Scientist: The target is a HicB-like antitoxin domain protein from cyanobacteria, and the binder is a nanobody, numbered sequentially rather than by an antibody scheme.

Target: MQNIKTQSKPLEYYLNLPYPITLYPEPDGGYVAEIKDLPGCMTQGETLEEVMANLQDAKHLWLETAYEFGDEIPNLEAKI

Starting nanobody: QVQLVESGGGLVQAGGSLRLSCAASGFTAGVWRMEWYRQAPGKEREGIAAIFDDGHGTRYADSVKGRFTISRDNAKNTVYLQMNSLKPEDTAVYYCNVILSSRSGPMKRYWGQGTQVTVSA

A model of the two together, with the target as the first chain:
């Protein structure tokens, strides 16, 4: 059962949602990061600064694609 | 260097068919998603079809659903767009893209140069 009104907000609304981020330090250095609420949104970087920048780019790409094709985008109701 | 090469565009009469191809190369990262977009004169670029690498299926814009079919050959990293029942309104430059993702690098989208499709009345 699909919700045909999941895209009533502008893209910028979703881009600014504070989706939880999970970081995984790697044994040989660097980090993998993902946004679990956005399946497939993950990346890698050698430093915290790099991985966070790459994750923001991945988040932007994930959300743009979902927005363009009308995929459901999770909303973070009452999350602080 | 990532390269995408579109082919199969051209001039066709309304009601006709075309098959577009897009071959992606120049990378070792996994393909997460391949997509077709189009841009008609005076209009913004619009997404029309997408296909996932991991078998989550396909997506279509309402304007092409039932007439266009996206498919891919994973061994060749090539995506196809079969376009049937073409209308003059389908006249546009058609662009493919590939979205690469892996645990060893950044998630990125790469675009092709586009191929023209012209549908005459």
């Amino acid at each position: 059962m699909q919700n045909i009104k999941t895209q009533s907000k502008p893209l910028e609304y979703y881009l600014n949602l504070p989706y939880p981020i999970t970081l995984y330090p790697e044994p040989d250095g660097g980090y993998v990061a993902e946004i679990k609420d956005l399946p497939g949104c993950m990346t890698q970087g050698e430093t915290l600064e790099e991985v966070m920048a790459n994750l923001q780019d991945a988040k932007h790409l994930w959300l743009e694609t979902a927005y363009e094709f009308g995929d459901e985008i999770p909303n973070l109701e009452a999350k602080i | 260097q990532v390269q995408l090469v579109e082919s199969g565009g051209g001039l066709v009469q309304a009601g006709g068919s075309l098959r577009l191809s897009c071959a992606a190369s120049g990378f070792t990262a996994g393909v997460w998603r391949m997509e077709w977009y189009r841009q008609a004169p005076g209009k913004e670029r619009e997404g029309i079809a997408a296909i996932f690498d991991d078998g989550h299926g396909t997506r279509y814009a309402d304007s092409v659903k039932g007439r266009f079919t996206i498919s891919r050959d994973n061994a060749k990293n090539t995506v196809y767009l079969q376009m049937n029942s073409l209308k003059p309104e389908d006249t546009a430059v058609y662009y493919c893209n590939v979205i690469l993702s892996s645990r060893s690098g950044p998630m990125k989208r790469y675009w092709g140069q586009g191929t023209q499709v012209t549908v005459s009345a």

Where does it sit?

Colleague: On a helical stretch of the target from Asn54 to Phe69, plus nearby strands and loops carrying Val32, Gly40, Met42 and Asp71. The structures and binding changes are all computed, not measured.

Scientist: What does G47Y do to binding?

Colleague: It's predicted to weaken it sharply. The binder's framework Gly47 makes a backbone hydrogen bond to the target's Glu68, while the mutant has no dependable pose. A ring probably can't fit where the chains come so close.

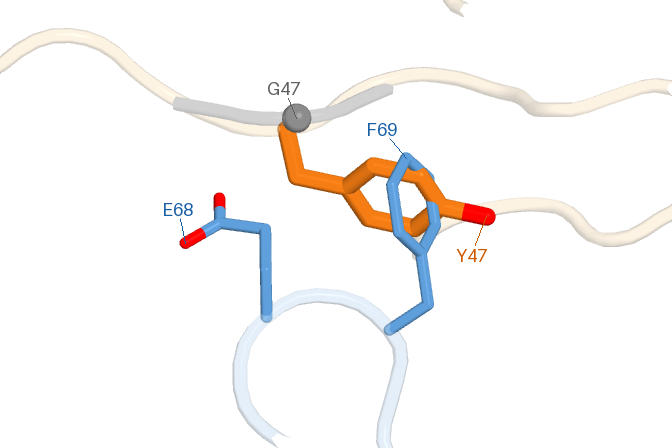
G47Y, laid onto the earlier pose, near the target's Glu68 and Phe69, with the old side chain gray, the new one orange and target residues blue. Throughout, dashed lines are the polar contacts of just the one model drawn; only those that persist from model to model count as bonds in the text.

Scientist: What's the verdict on R103G?

Colleague: Very unfavorable: much weaker predicted binding. Arg103, in the binder's CDR3, rests against the target's Val32. Glycine removes that side chain and may loosen the loop, and the placement becomes uncertain.

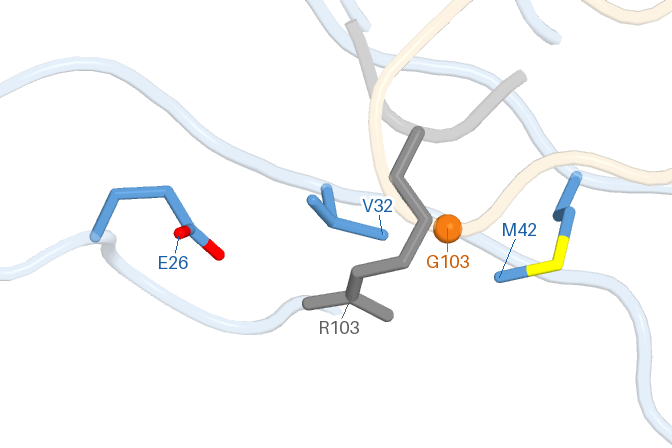
R103G with the target's Glu26, Val32 and Met42.

Scientist: Is A50F a gain, a loss or neutral?

Colleague: A large predicted loss. Ala50, in the binder's CDR2, tucks against the target's Phe69. Aromatic rings can pair well, but this mutant finds no convincing pose, which suggests too little room for another.

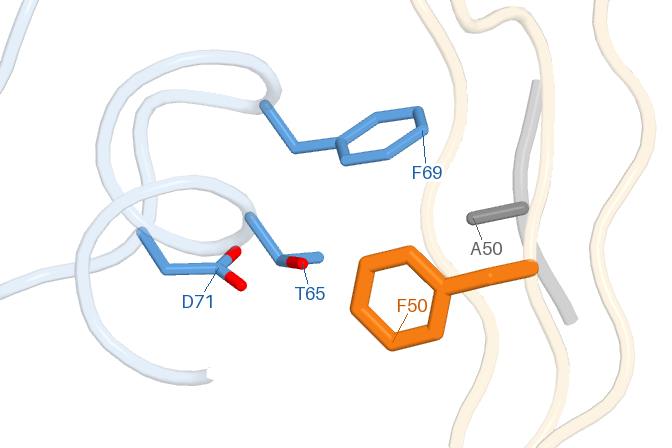
A50F with the target's Thr65, Phe69 and Asp71.

Scientist: Would R103I bind any differently from the working design?

Colleague: Yes, more weakly, in the model. Isoleucine looks suited to the target's hydrophobic Val32, yet the pose is unreliable. A shorter, branched chain may not reach as arginine does.

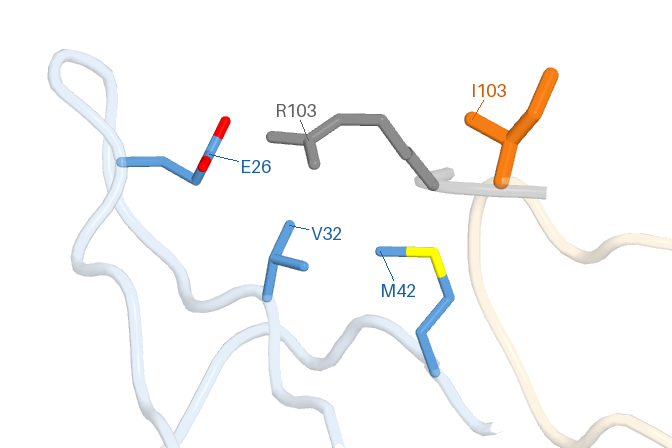
R103I, laid onto the earlier pose, near the target's Glu26, Val32 and Met42.

Scientist: Is I99L positive, negative or null for affinity?

Colleague: Strongly negative, most likely, going by the prediction. The binder's CDR3 Ile99 lies against the target's Leu61. Leucine just moves a branch, yet the model can't place the mutant securely, so exact shape seems to matter.

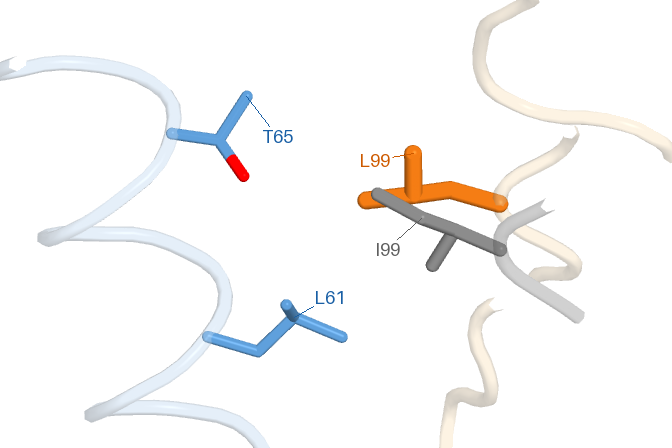
I99L with the target's Leu61 and Thr65.

Scientist: Which way, if any, would A50N move binding?

Colleague: Downward, as modelled, with no trustworthy pose. Asparagine's amide may be too bulky or polar for the spot alanine fills beside the target's Phe69.

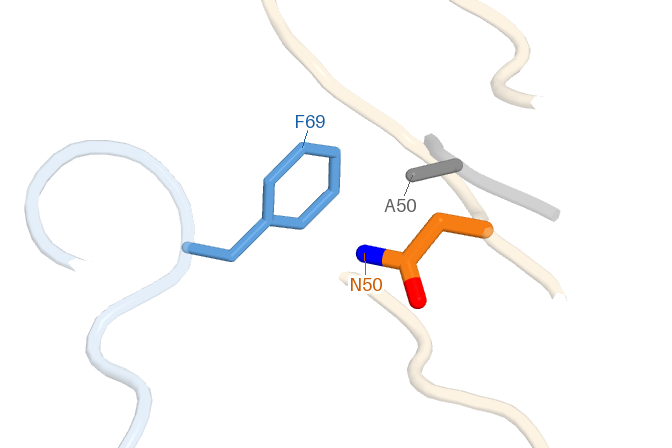
A50N with the target's Phe69.

Scientist: What does R103L do?

Colleague: It's expected to weaken binding. Arginine's contact with the target's Val32 gives way to an uncertain pose. As with isoleucine, being hydrophobic apparently isn't enough.

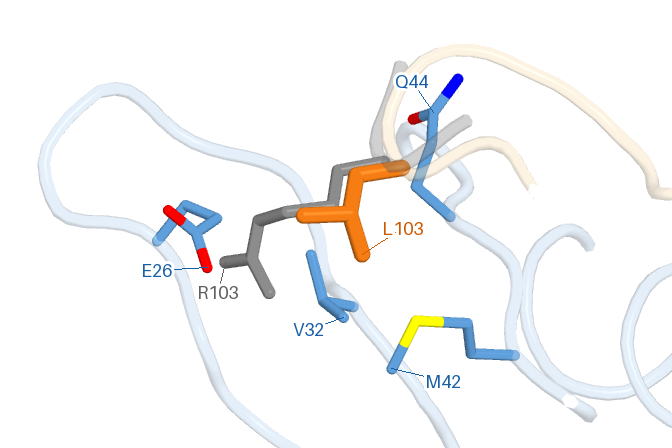
R103L with the target's Glu26, Val32, Met42 and Gln44.

Scientist: And the verdict on G105E?

Colleague: Favorable: stronger predicted binding, so it joins the working design. Before and after, this binder CDR3 position only grazes the target's Thr43 and Gln44. Elsewhere, the binder's Trp32 gains contact with the target's Gly40. Replacing glycine might steady the loop, but that's an inference.

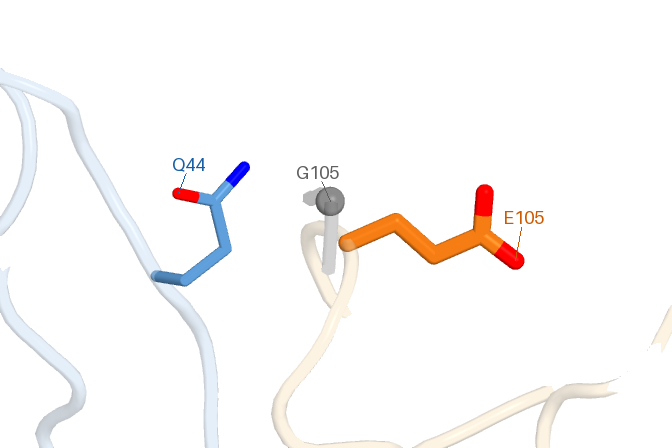
G105E with the target's Gln44.

Scientist: Gain, loss or neutral for K108Y?

Colleague: A predicted gain, and it's kept too. Lysine and tyrosine both just brush the target's Leu61 from CDR3, but the binder's Arg103 now also leans on the target's Tyr24. The benefit may be indirect, through how the loop sits.

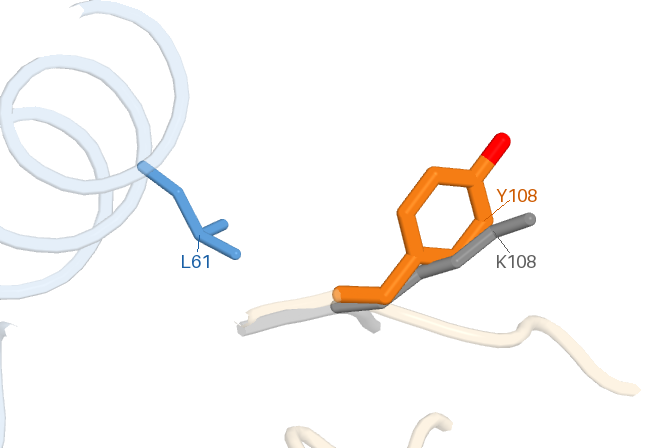
K108Y with the target's Leu61.

Scientist: Would S104T bind any differently?

Colleague: No, essentially the same in the model, so the binder keeps Ser104. Either residue only skims the target's Gln44 from CDR3, presumably leaving the extra methyl little to do.

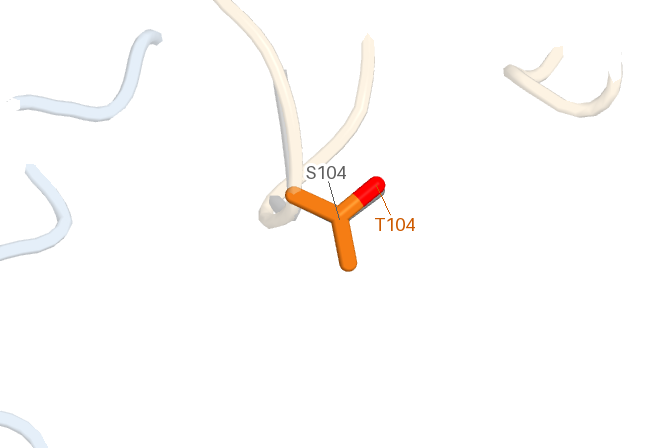
S104T, with no target residue close enough to be drawn.

Scientist: How would you rate G47N for affinity?

Colleague: Most likely very negative, as computed. There's no reliable pose to preserve glycine's backbone bond to the target's Glu68. With tyrosine faring similarly, the position may have no room for a side chain.

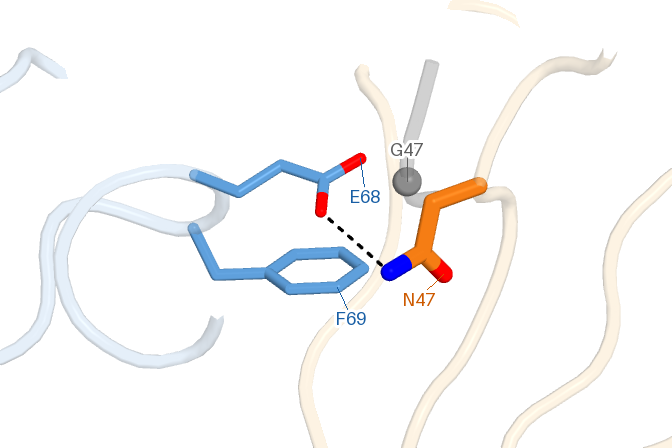
G47N with the target's Glu68 and Phe69.

Scientist: In what direction would A50S move binding?

Colleague: Upward, the model says, and the working design takes it. Serine stays against the target's Phe69 as alanine does, while contacts shift around the target's Thr65. The binder's Arg33 and Glu35 lose their hydrogen bonds to it, Arg33 packs there instead, and Arg109 gains a hydrogen bond. Serine is probably small enough to fit while nudging its neighbors.

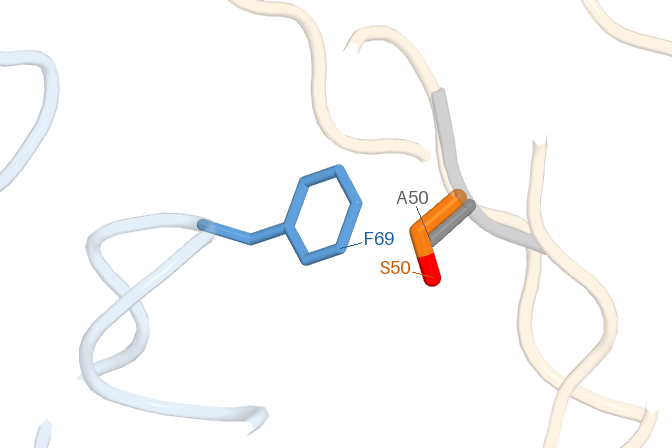
A50S with the target's Phe69.

Scientist: What does S50M do to binding?

Colleague: It weakens predicted binding. Methionine still meets the target's Phe69. The binder's Arg33 and Glu35 regain hydrogen bonds to the target's Thr65, Arg33 also bonding to its backbone, while Arg109 loses its own. Extra hydrogen bonds apparently don't offset the bulk.

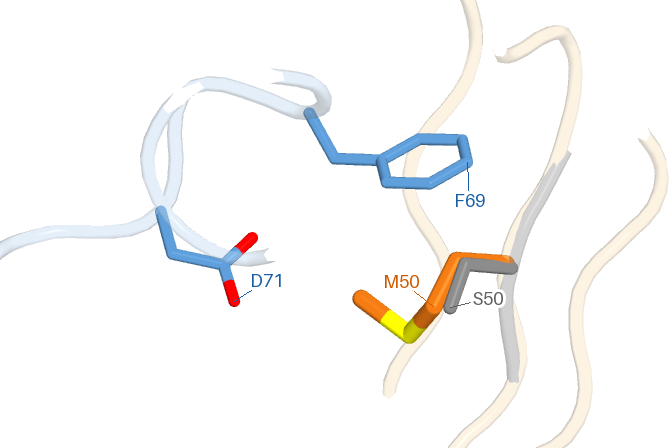
S50M with the target's Phe69 and Asp71.

Scientist: What's the verdict on R103M?

Colleague: Indifferent: no real predicted change, so arginine stays. Methionine keeps the contact with the target's Val32 and adds Met42. Although the working design has changed since the other swaps here, this suggests a long, flexible chain matters more than charge.

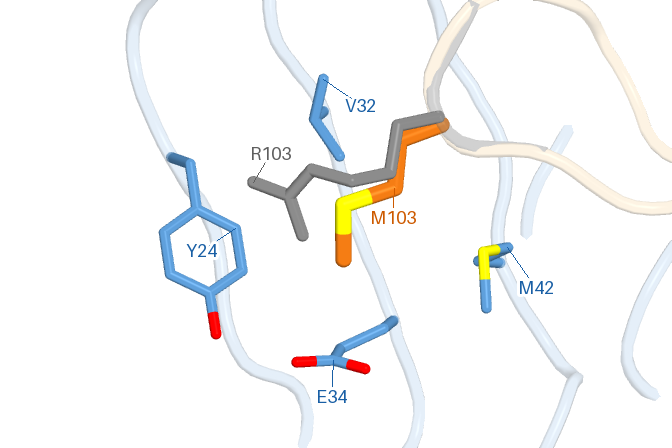
R103M with the target's Tyr24, Val32, Glu34 and Met42.

Scientist: How would you label S50L?

Colleague: A heavy loss, by prediction. Serine sits against the target's Phe69, whereas the leucine mutant can't be placed with confidence. Its branched chain probably crowds the ring and adapts less easily than methionine.

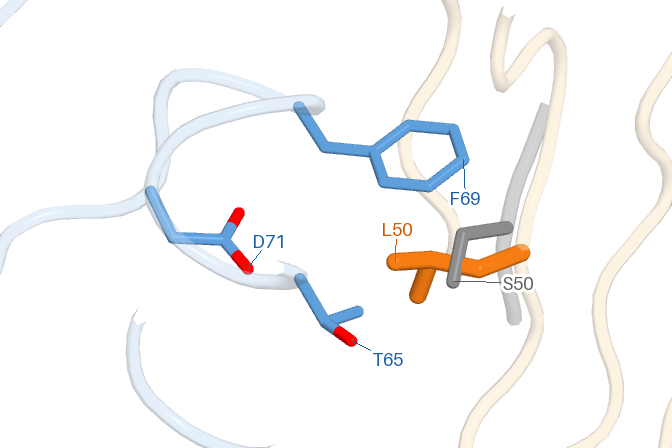
S50L with the target's Thr65, Phe69 and Asp71.

Scientist: Would S101Y bind differently from the working design?

Colleague: Yes, far more weakly in the model. The binder's CDR3 Ser101 hydrogen-bonds to the backbone of the target's Gly40. Tyrosine trades that for contact with the target's Met42, and the binder's Trp32 gains a hydrogen bond to the target's Pro39 backbone. Those additions seemingly can't replace a small, well-placed hydroxyl.

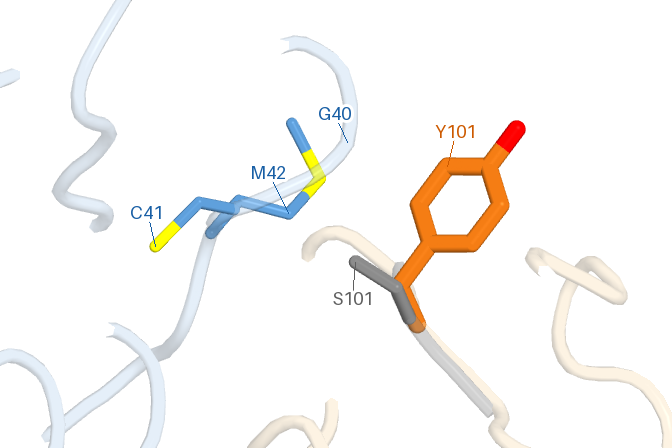
S101Y with the target's Gly40, Cys41 and Met42.

Scientist: Which design comes out best?

Colleague: The one carrying G105E, K108Y and A50S. Its predicted binding is far better than the start's, and its interface is modelled with confidence.

Final nanobody: QVQLVESGGGLVQAGGSLRLSCAASGFTAGVWRMEWYRQAPGKEREGIASIFDDGHGTRYADSVKGRFTISRDNAKNTVYLQMNSLKPEDTAVYYCNVILSSRSEPMYRYWGQGTQVTVSA

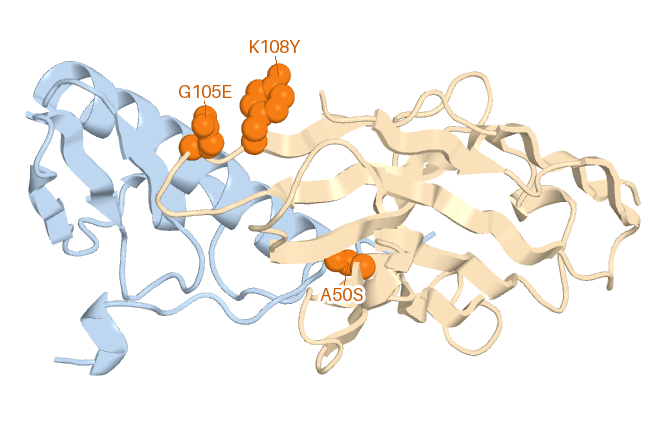
The final complex, with the target pale blue, the binder pale orange and side chains that differ from the start as orange spheres.

Scientist: So what does this target want from a binder?

Colleague: The predictions favor close packing along its helix. The binder's Trp32, Ile99, Met107 and Arg109 cover the patch around the target's Leu61, Trp62 and Thr65. The binder's Tyr37 lies on the target's Glu68 and Phe69, and its Arg33 and Arg59 form salt bridges with the target's Asp71. Of those binder residues, only Ile99 is probed by a swap.

At the tight spots, the model prefers glycine at binder position 47, a tiny side chain at 50, ideally serine, isoleucine at 99 and serine at 101. Position 103 suits a long, flexible arginine or methionine, and the edge of the interface benefits from the binder's Glu105 and Tyr108. Avoid bulk at 47, 50 and 101, leucine at 99, and glycine or short, branched chains at 103.